The target was the sporulation and cell division protein SsgA from Streptomyces.

Target sequence: MARLTVDDGEVVVRLSGPEMLLAHRRRVRVPLAQVRSASVEPDWWRVLRGEPHHGHWLPDRFCVGAWEYPGGRDFVAVHEHGPVVLVDLARSAPFARLAVSDDDAEAAVQAIRRTL

Starting nanobody sequence: EVQLVESGGGLVQPGGSLRLSCAASGFNLVFSNTYWVRQAPGKGLEWVSEIIKMASPKKYPQSVRGRFTISRDNAKNTLYLQMNSLRPEDTAVYYCAKNPDPGSNPPGNLEDLVRGQGTLVTVSS

The predicted pose of the binder on its target:
């Protein structure tokens, strides 16, 4: 199931049942106008910047929520195994970056890039 | 205040084993890439092992691969180095270390790592 899609001028991140419970939200939506770039990172642990803030995590398994560092914060919904879609966002966005595990990460990145 | 306190060093015969411990305080080990580095008498710092924040990947130089194992107990905020099949060339002061900033890549110079006081390991007949 694709976790990150482009719908009606927005990037939409769909959270799993456990992720929805932990993050207290069903989805994260960002207008395409706020997207600067998208890429694939094959190693989920490379995407983590800073430390969790109001987020949940289990080492070697998953992270969900906001991760804060000097200069910004990322929304993270990643788990062990499989690639991660990285979406860099404009300064006006609520997060500097989205990092989302998606088994179809290349397709998600190409869908975003076609609209940039 | 960040502190790293190493222990477990001592005198051991070639072929023996030791387990080093590093008690960390003032930060969570799980959110930092952490390292063991060592300094043999009269030599500079040498990287010995790395464990990646949040994840399983562990890295070792060829000189210790298959003999040393880094691990982390997140509940105790403690880093370990299990050293097996010890050799005289493993004689050194061993330091537990971390990146100075969370989420940063390791610095190009090992002297820039935040490290403890060290624990002496002597491998001798």
């Amino acid at each position: 199931m694709a976790r990150l899609t482009v719908d009606d001028g927005e990037v939409v991140v769909r959270l799993s049942g456990p992720e929805m419970l932990l993050a207290h939200r069903r989805r994260v939506r960002v207008p395409l106008a706020q997207v600067r770039s998208a890429s694939v990172e094959p190693d989920w642990w490379r995407v983590l910047r800073g430390e969790p803030h109001h987020g949940h995590w289990l080492p070697d398994r998953f992270c969900v929520g906001a991760w804060e560092y000097p200069g910004g914060r990322d929304f993270v919904a990643v788990h062990e195994h499989g690639p991660v879609v990285l979406v860099d966002l404009a300064r006006s966005a609520p997060f500097a970056r989205l990092a989302v595990s998606d088994d179809d990460a290349e397709a998600a990145v190409q869908a975003i890039r076609r609209t940039l | 205040e960040v502190q790293l306190v190493e222990s477990g060093g001592g005198l051991v015969q070639p072929g023996g084993s030791l387990r080093l411990s590093c008690a960390a305080s003032g930060f969570n080990l799980v959110f930092s890439n952490t390292y063991w580095v060592r300094q043999a008498p009269g030599k500079g710092l040498e990287w010995v092992s790395e464990i990646i924040k949040m994840a399983s990947p562990k890295k070792y130089p060829q000189s210790v691969r298959g003999r040393f194992t880094i691990s982390r107990d997140n509940a105790k905020n403690t880093l370990y180095l299990q050293m097996n099949s010890l050799r005289p060339e493993d004689t050194a002061v061993y330091y537990c270390a971390k990146n100075p900033d969370p989420g940063s890549n390791p610095p190009g110079n090992l002297e820039d790592l935040v490290r403890g006081q060290g624990t002496l390991v002597t491998v001798s007949s």

All structures and changes in binding described here were computed, not measured.

The first round tested G103K in the binder's CDR3, where Gly103 had no steady contact with the target. Predicted binding strength was lower than for the starting design, which remained the incumbent. Lys103 lay against target Arg49 and Tyr69, while binder Phe31 and Met54 lost contact with target Trp67. Placing a positive charge beside an arginine may have been unfavorable, as may giving up the flexibility of glycine.

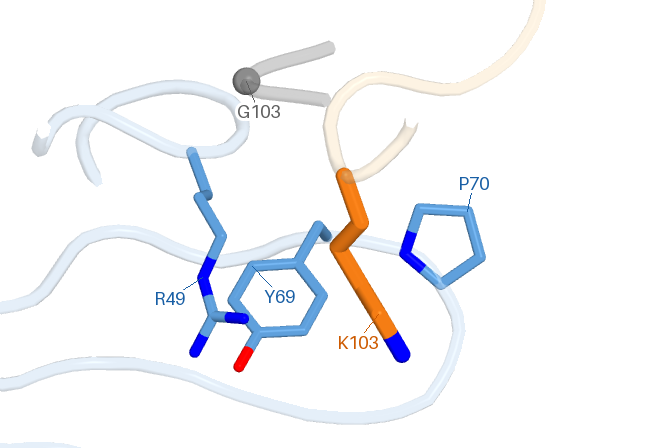
G103K near target Arg49, Tyr69 and Pro70, with the old binder laid onto the new pose, the old residue gray, the new one orange and target residues blue. Throughout, dashed lines are the polar contacts of just the one model drawn; a bond that most other predictions lack is treated as absent in the text.

The next replacement, S32Y, altered a CDR1 serine that made no consistent target contact. Its computed effect on binding was positive, and the variant became the incumbent. Tyr32 formed a hydrogen bond with target Glu51, probably because its hydroxyl reached farther than that of serine, and binder Pro102 met target Gly50. Binder Phe31 and Met54 again left target Trp67, so losing those contacts did not preclude a gain.

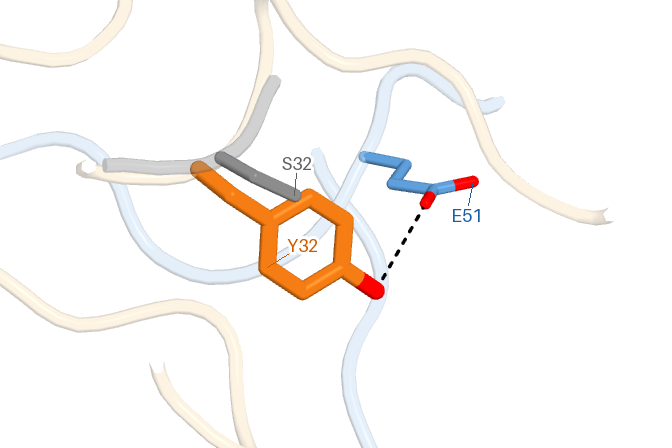
S32Y beside target Glu51.

Round three introduced G108P at a CDR3 glycine with no lasting contact with SsgA. The binder was predicted to be about as sticky as before, and the incumbent was kept. Pro108 did not engage the target either, and the loop apparently tolerated a stiffer backbone here without benefiting from it.

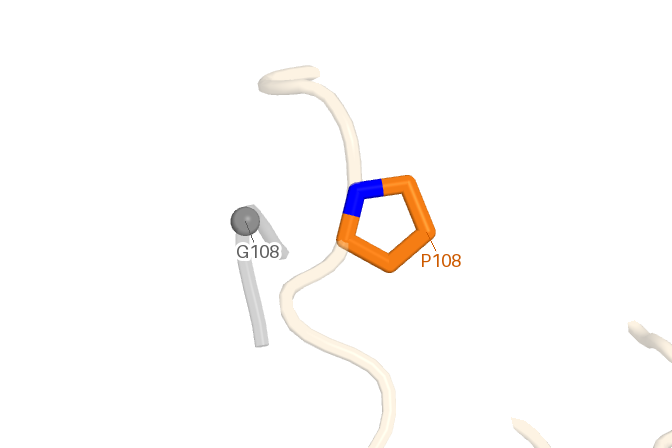
G108P, with the old binder laid onto the new pose and no target residue near enough to draw.

In CDR2, M54W replaced a methionine that rested against target Trp44, Leu48 and Trp57 and shared a backbone-to-backbone hydrogen bond with target Asp60. In the modelled complex, the variant bound far less favorably than the incumbent and was dropped. It could not be placed on the target with confidence, so its contacts were uncertain. The rigid indole was plausibly too large for a hydrophobic space that a flexible methionine could fit.

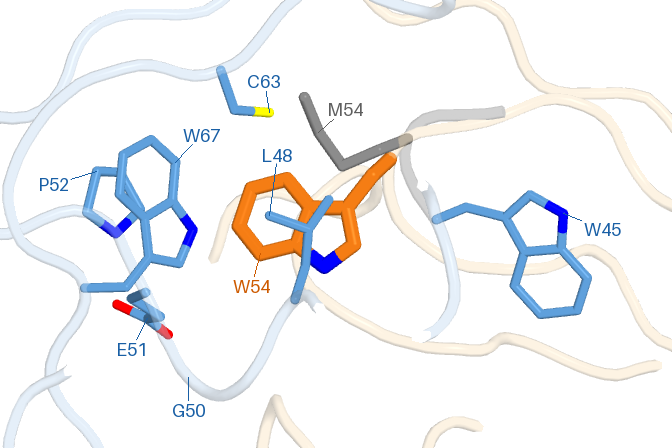
M54W among target residues including Trp45, Leu48, Cys63 and Trp67.

M54F then put phenylalanine in place of the same methionine, next to target Trp44, Leu48 and Trp57. Predicted engagement of the target waned, and Met54 stayed. Phe54 kept the backbone bond to target Asp60 and touched Leu48, Trp57, Cys63 and Trp67, but not Trp44. Both aromatic replacements fared worse, the larger one much more so, suggesting that shape and flexibility mattered more than added hydrophobic surface.

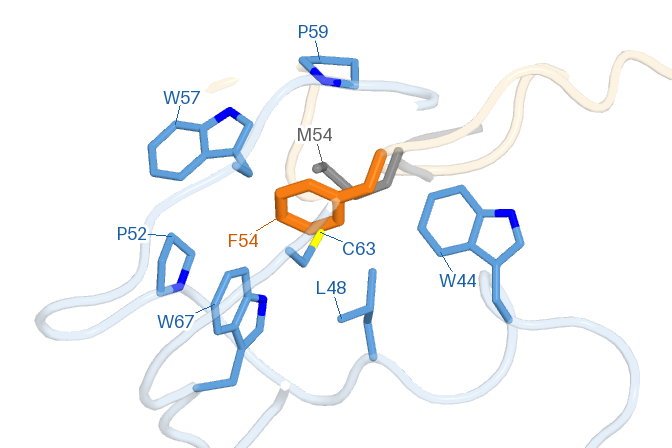
M54F among target residues including Trp44, Leu48, Trp57, Cys63 and Trp67.

Round six tested F31K in CDR1, where the phenylalanine lay against target Glu51, Pro52 and Trp57. This made for a far worse predicted binder and was not retained. No reliable arrangement of the complex emerged. Lysine presumably could not reproduce the fit of a flat ring against proline and tryptophan, even with an oppositely charged glutamate nearby.

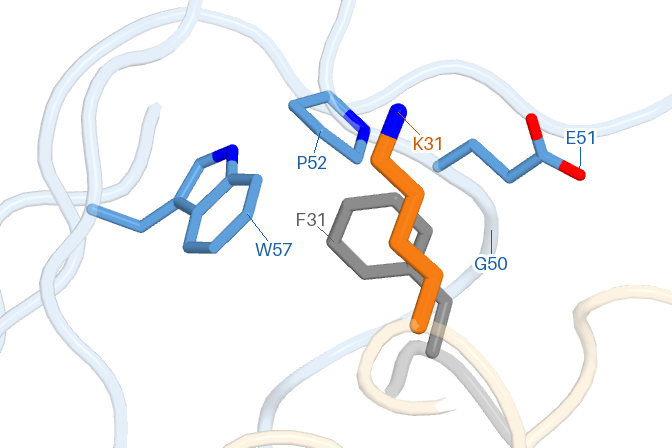
F31K with target Gly50, Glu51, Pro52 and Trp57.

P102I changed the CDR3 proline that rested on target Gly50. Computed binding strength seemed level with that of the incumbent, which was kept. Ile102 preserved the contact and also reached target Tyr69. Any benefit from the extra packing may have been offset by losing proline's restraint on the loop.

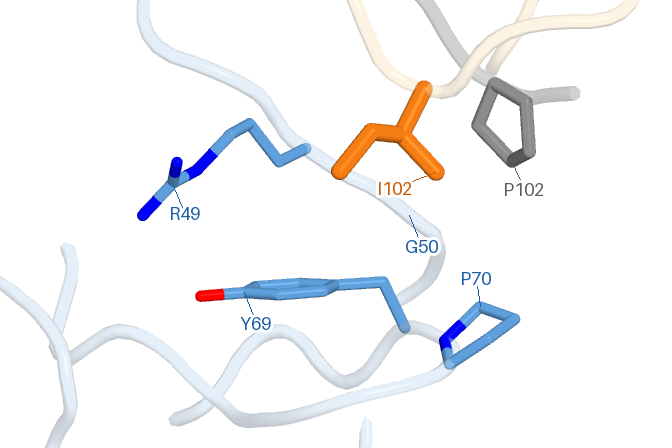
P102I with target Arg49, Gly50, Tyr69 and Pro70.

Y32H exchanged the CDR1 tyrosine that was hydrogen-bonded to target Glu51. The predicted effect on binding was negative, so Tyr32 was carried forward. His32 also bonded to Glu51, so the presence of that bond did not explain the difference. The longer tyrosine may have offered better geometry or covered more surface.

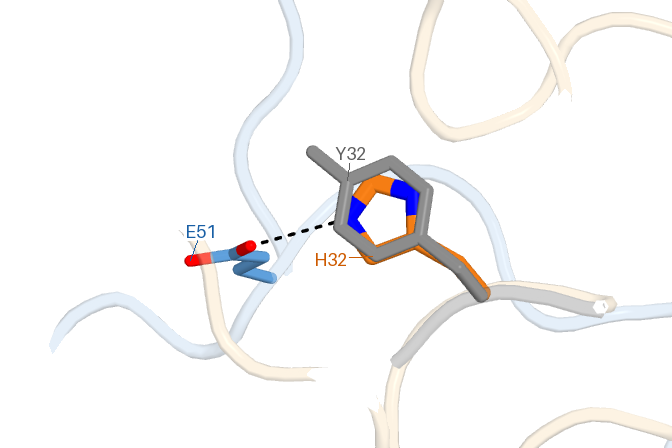
Y32H beside target Glu51.

In round nine, S104V replaced a CDR3 serine that only grazed target Arg46. The modelled binder was neither appreciably more nor less sticky, and the incumbent stood. Val104 made no steady target contact, suggesting that the serine's glancing touch had contributed little.

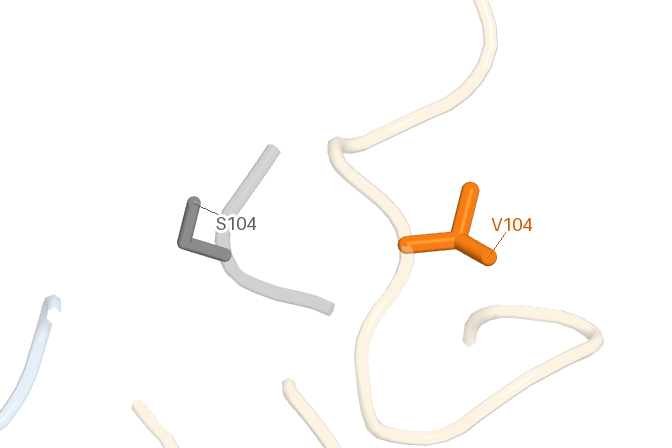
S104V, with the old binder superposed on the new pose and no target residue close enough to show.

P57I altered a CDR2 proline that sat against target Trp45. The variant was computed to bind more favorably than the incumbent and took its place. Ile57 packed against the same tryptophan, and binder Ala55 gained contact with target Trp44. The branched hydrophobic side chain may have covered the indole better, or removing proline may have let the loop settle closer.

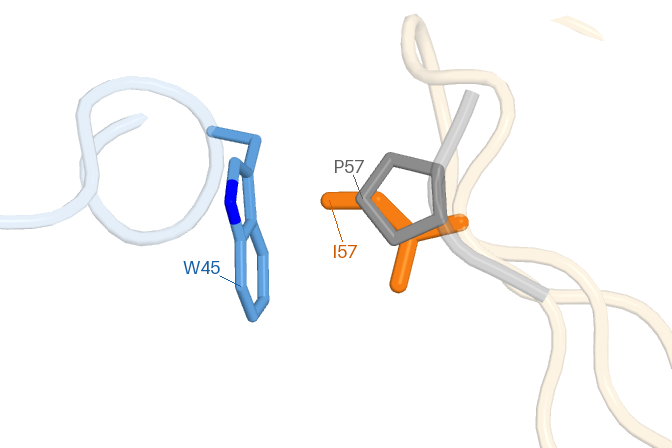
P57I beside target Trp45.

The adjacent binder residue was changed by S56I. Ser56 had hydrogen-bonded to target Asp60 through both its backbone and its side chain. Predicted engagement weakened, and the serine was retained. Ile56 touched Asp60 without either bond, and binder Ala55 lost its packing against target Trp44 and Trp45. The likely cost was leaving a carboxylate against a nonpolar group in place of a hydrogen-bond donor.

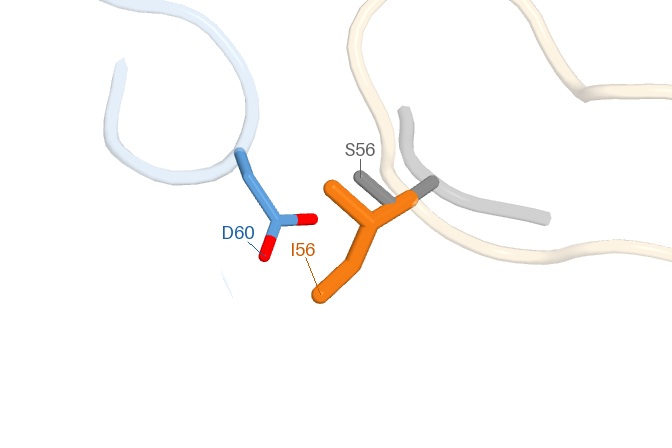
S56I beside target Asp60.

Round twelve tested P106S at a CDR3 proline that had no stable contact with SsgA. It made for a far better predicted binder, which became the incumbent. Ser106 made no steady contact itself, but neighboring binder Asn105 now lay against target Arg46 and hydrogen-bonded to its backbone. Binder Tyr32 added packing against target Glu51, while binder Ala55 eased away from target Trp44. The benefit appeared indirect: removing the proline ring probably freed the loop to bring Asn105 into position.

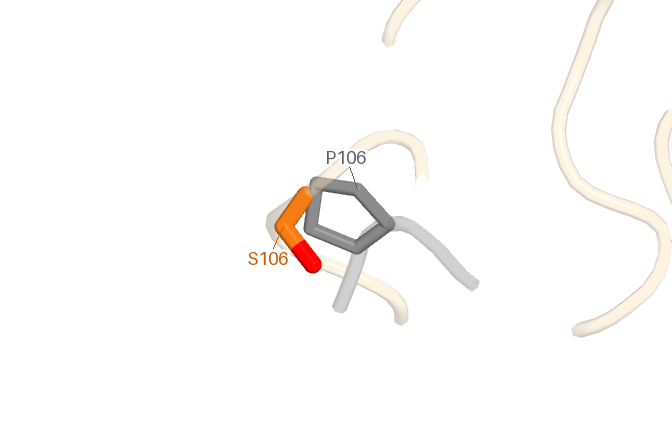
P106S, with the old binder laid onto the new pose and no target residue within drawing range.

N105P replaced that asparagine, which touched target Arg46 and bonded to its backbone. Expected binding strength was far lower than for the incumbent, and the variant was discarded. Pro105 had no steady hold on the target. Packing of binder Tyr32 against target Glu51 and of binder Met54 against target Trp44 was also lost, although binder Pro102 and Ala55, respectively, picked up those partners. Proline cannot donate a hydrogen bond and probably reshaped the loop as well.

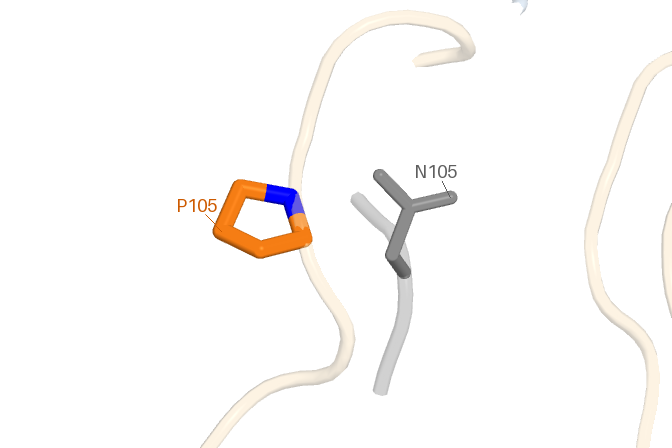
N105P, with the old binder superposed on the new pose and no target residue near enough to draw.

A55Y enlarged a CDR2 alanine that lightly brushed target Trp44, Trp45 and Asp60. The modelled effect on binding was negative, and Ala55 was kept. Tyr55 packed against both tryptophans, binder Phe31 and Met54 regained target Trp67, and binder Lys59 met target Trp45. However, binder Val30, Tyr32 and Met54 lost their packing against target Pro59, Glu51 and Trp44, respectively. The large ring seemed to shift the interface into a less favorable fit.

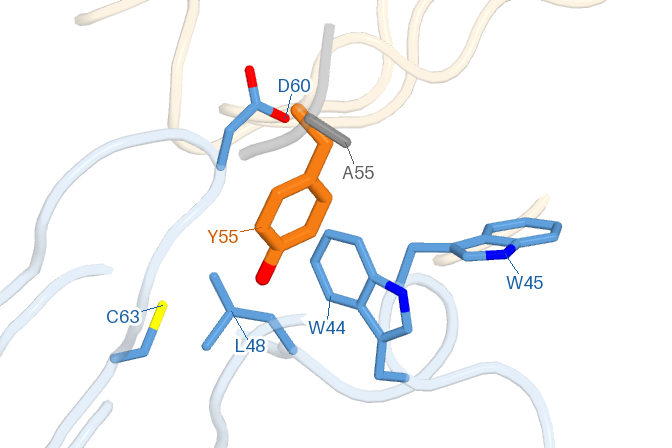
A55Y with target Trp44, Trp45, Leu48, Asp60 and Cys63.

N105E put glutamate in place of the CDR3 asparagine that lay against target Arg46 and bonded to its backbone. Predicted engagement fell sharply, leaving the incumbent in place. Glu105 formed a salt bridge with Arg46, but the backbone bond disappeared, as did the packing of binder Tyr32 against target Glu51. Like proline, charged glutamate lacks a side-chain donor, suggesting that the amide's hydrogen bond mattered more here than charge pairing.

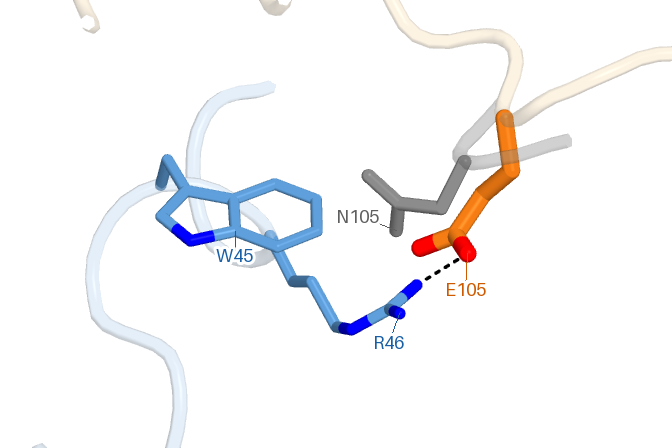
N105E with target Trp45 and Arg46.

The best design overall carried S32Y, P57I and P106S. It was predicted to bind far better than the starting nanobody, and its interface was modelled with confidence.

Final sequence: EVQLVESGGGLVQPGGSLRLSCAASGFNLVFYNTYWVRQAPGKGLEWVSEIIKMASIKKYPQSVRGRFTISRDNAKNTLYLQMNSLRPEDTAVYYCAKNPDPGSNSPGNLEDLVRGQGTLVTVSS

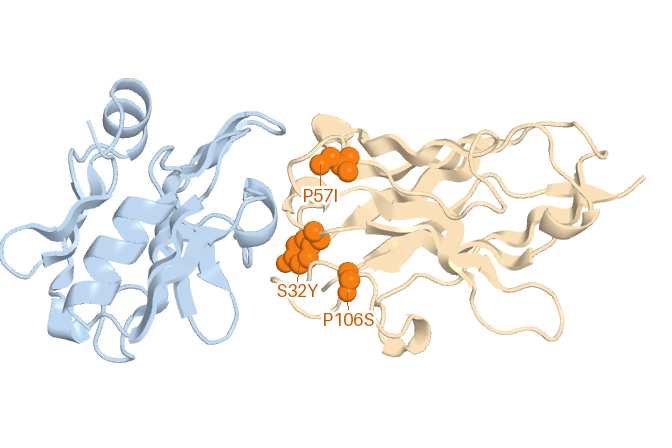
The whole final complex, with the target pale blue, the binder pale orange and side chains differing from the start as orange spheres.

Taken together, the predictions favored a binder that covered the tryptophan-rich surface of SsgA with well-fitted nonpolar side chains and supplied hydrogen-bond donors around it. In CDR1, this meant phenylalanine at position 31 against target Pro52 and Trp57, and tyrosine at 32 for target Glu51. In CDR2, it meant a flexible methionine at 54 among target Trp44, Leu48 and Trp57, a small residue at 55, serine at 56 for target Asp60, and isoleucine at 57 on target Trp45. In CDR3, it meant asparagine at 105 for the backbone of target Arg46, supported by serine at 106. Binder Val30, Ile52 and Lys53 also contacted the target but were not varied, and the replacements tried at 102, 104 and 108 made little difference. The predictions disfavored aromatic bulk at binder positions 54 and 55, lysine at 31 or 103, histidine at 32, proline at 105 or 106, and trading the hydrogen bonds at 56 or 105 for nonpolar contact or a salt bridge.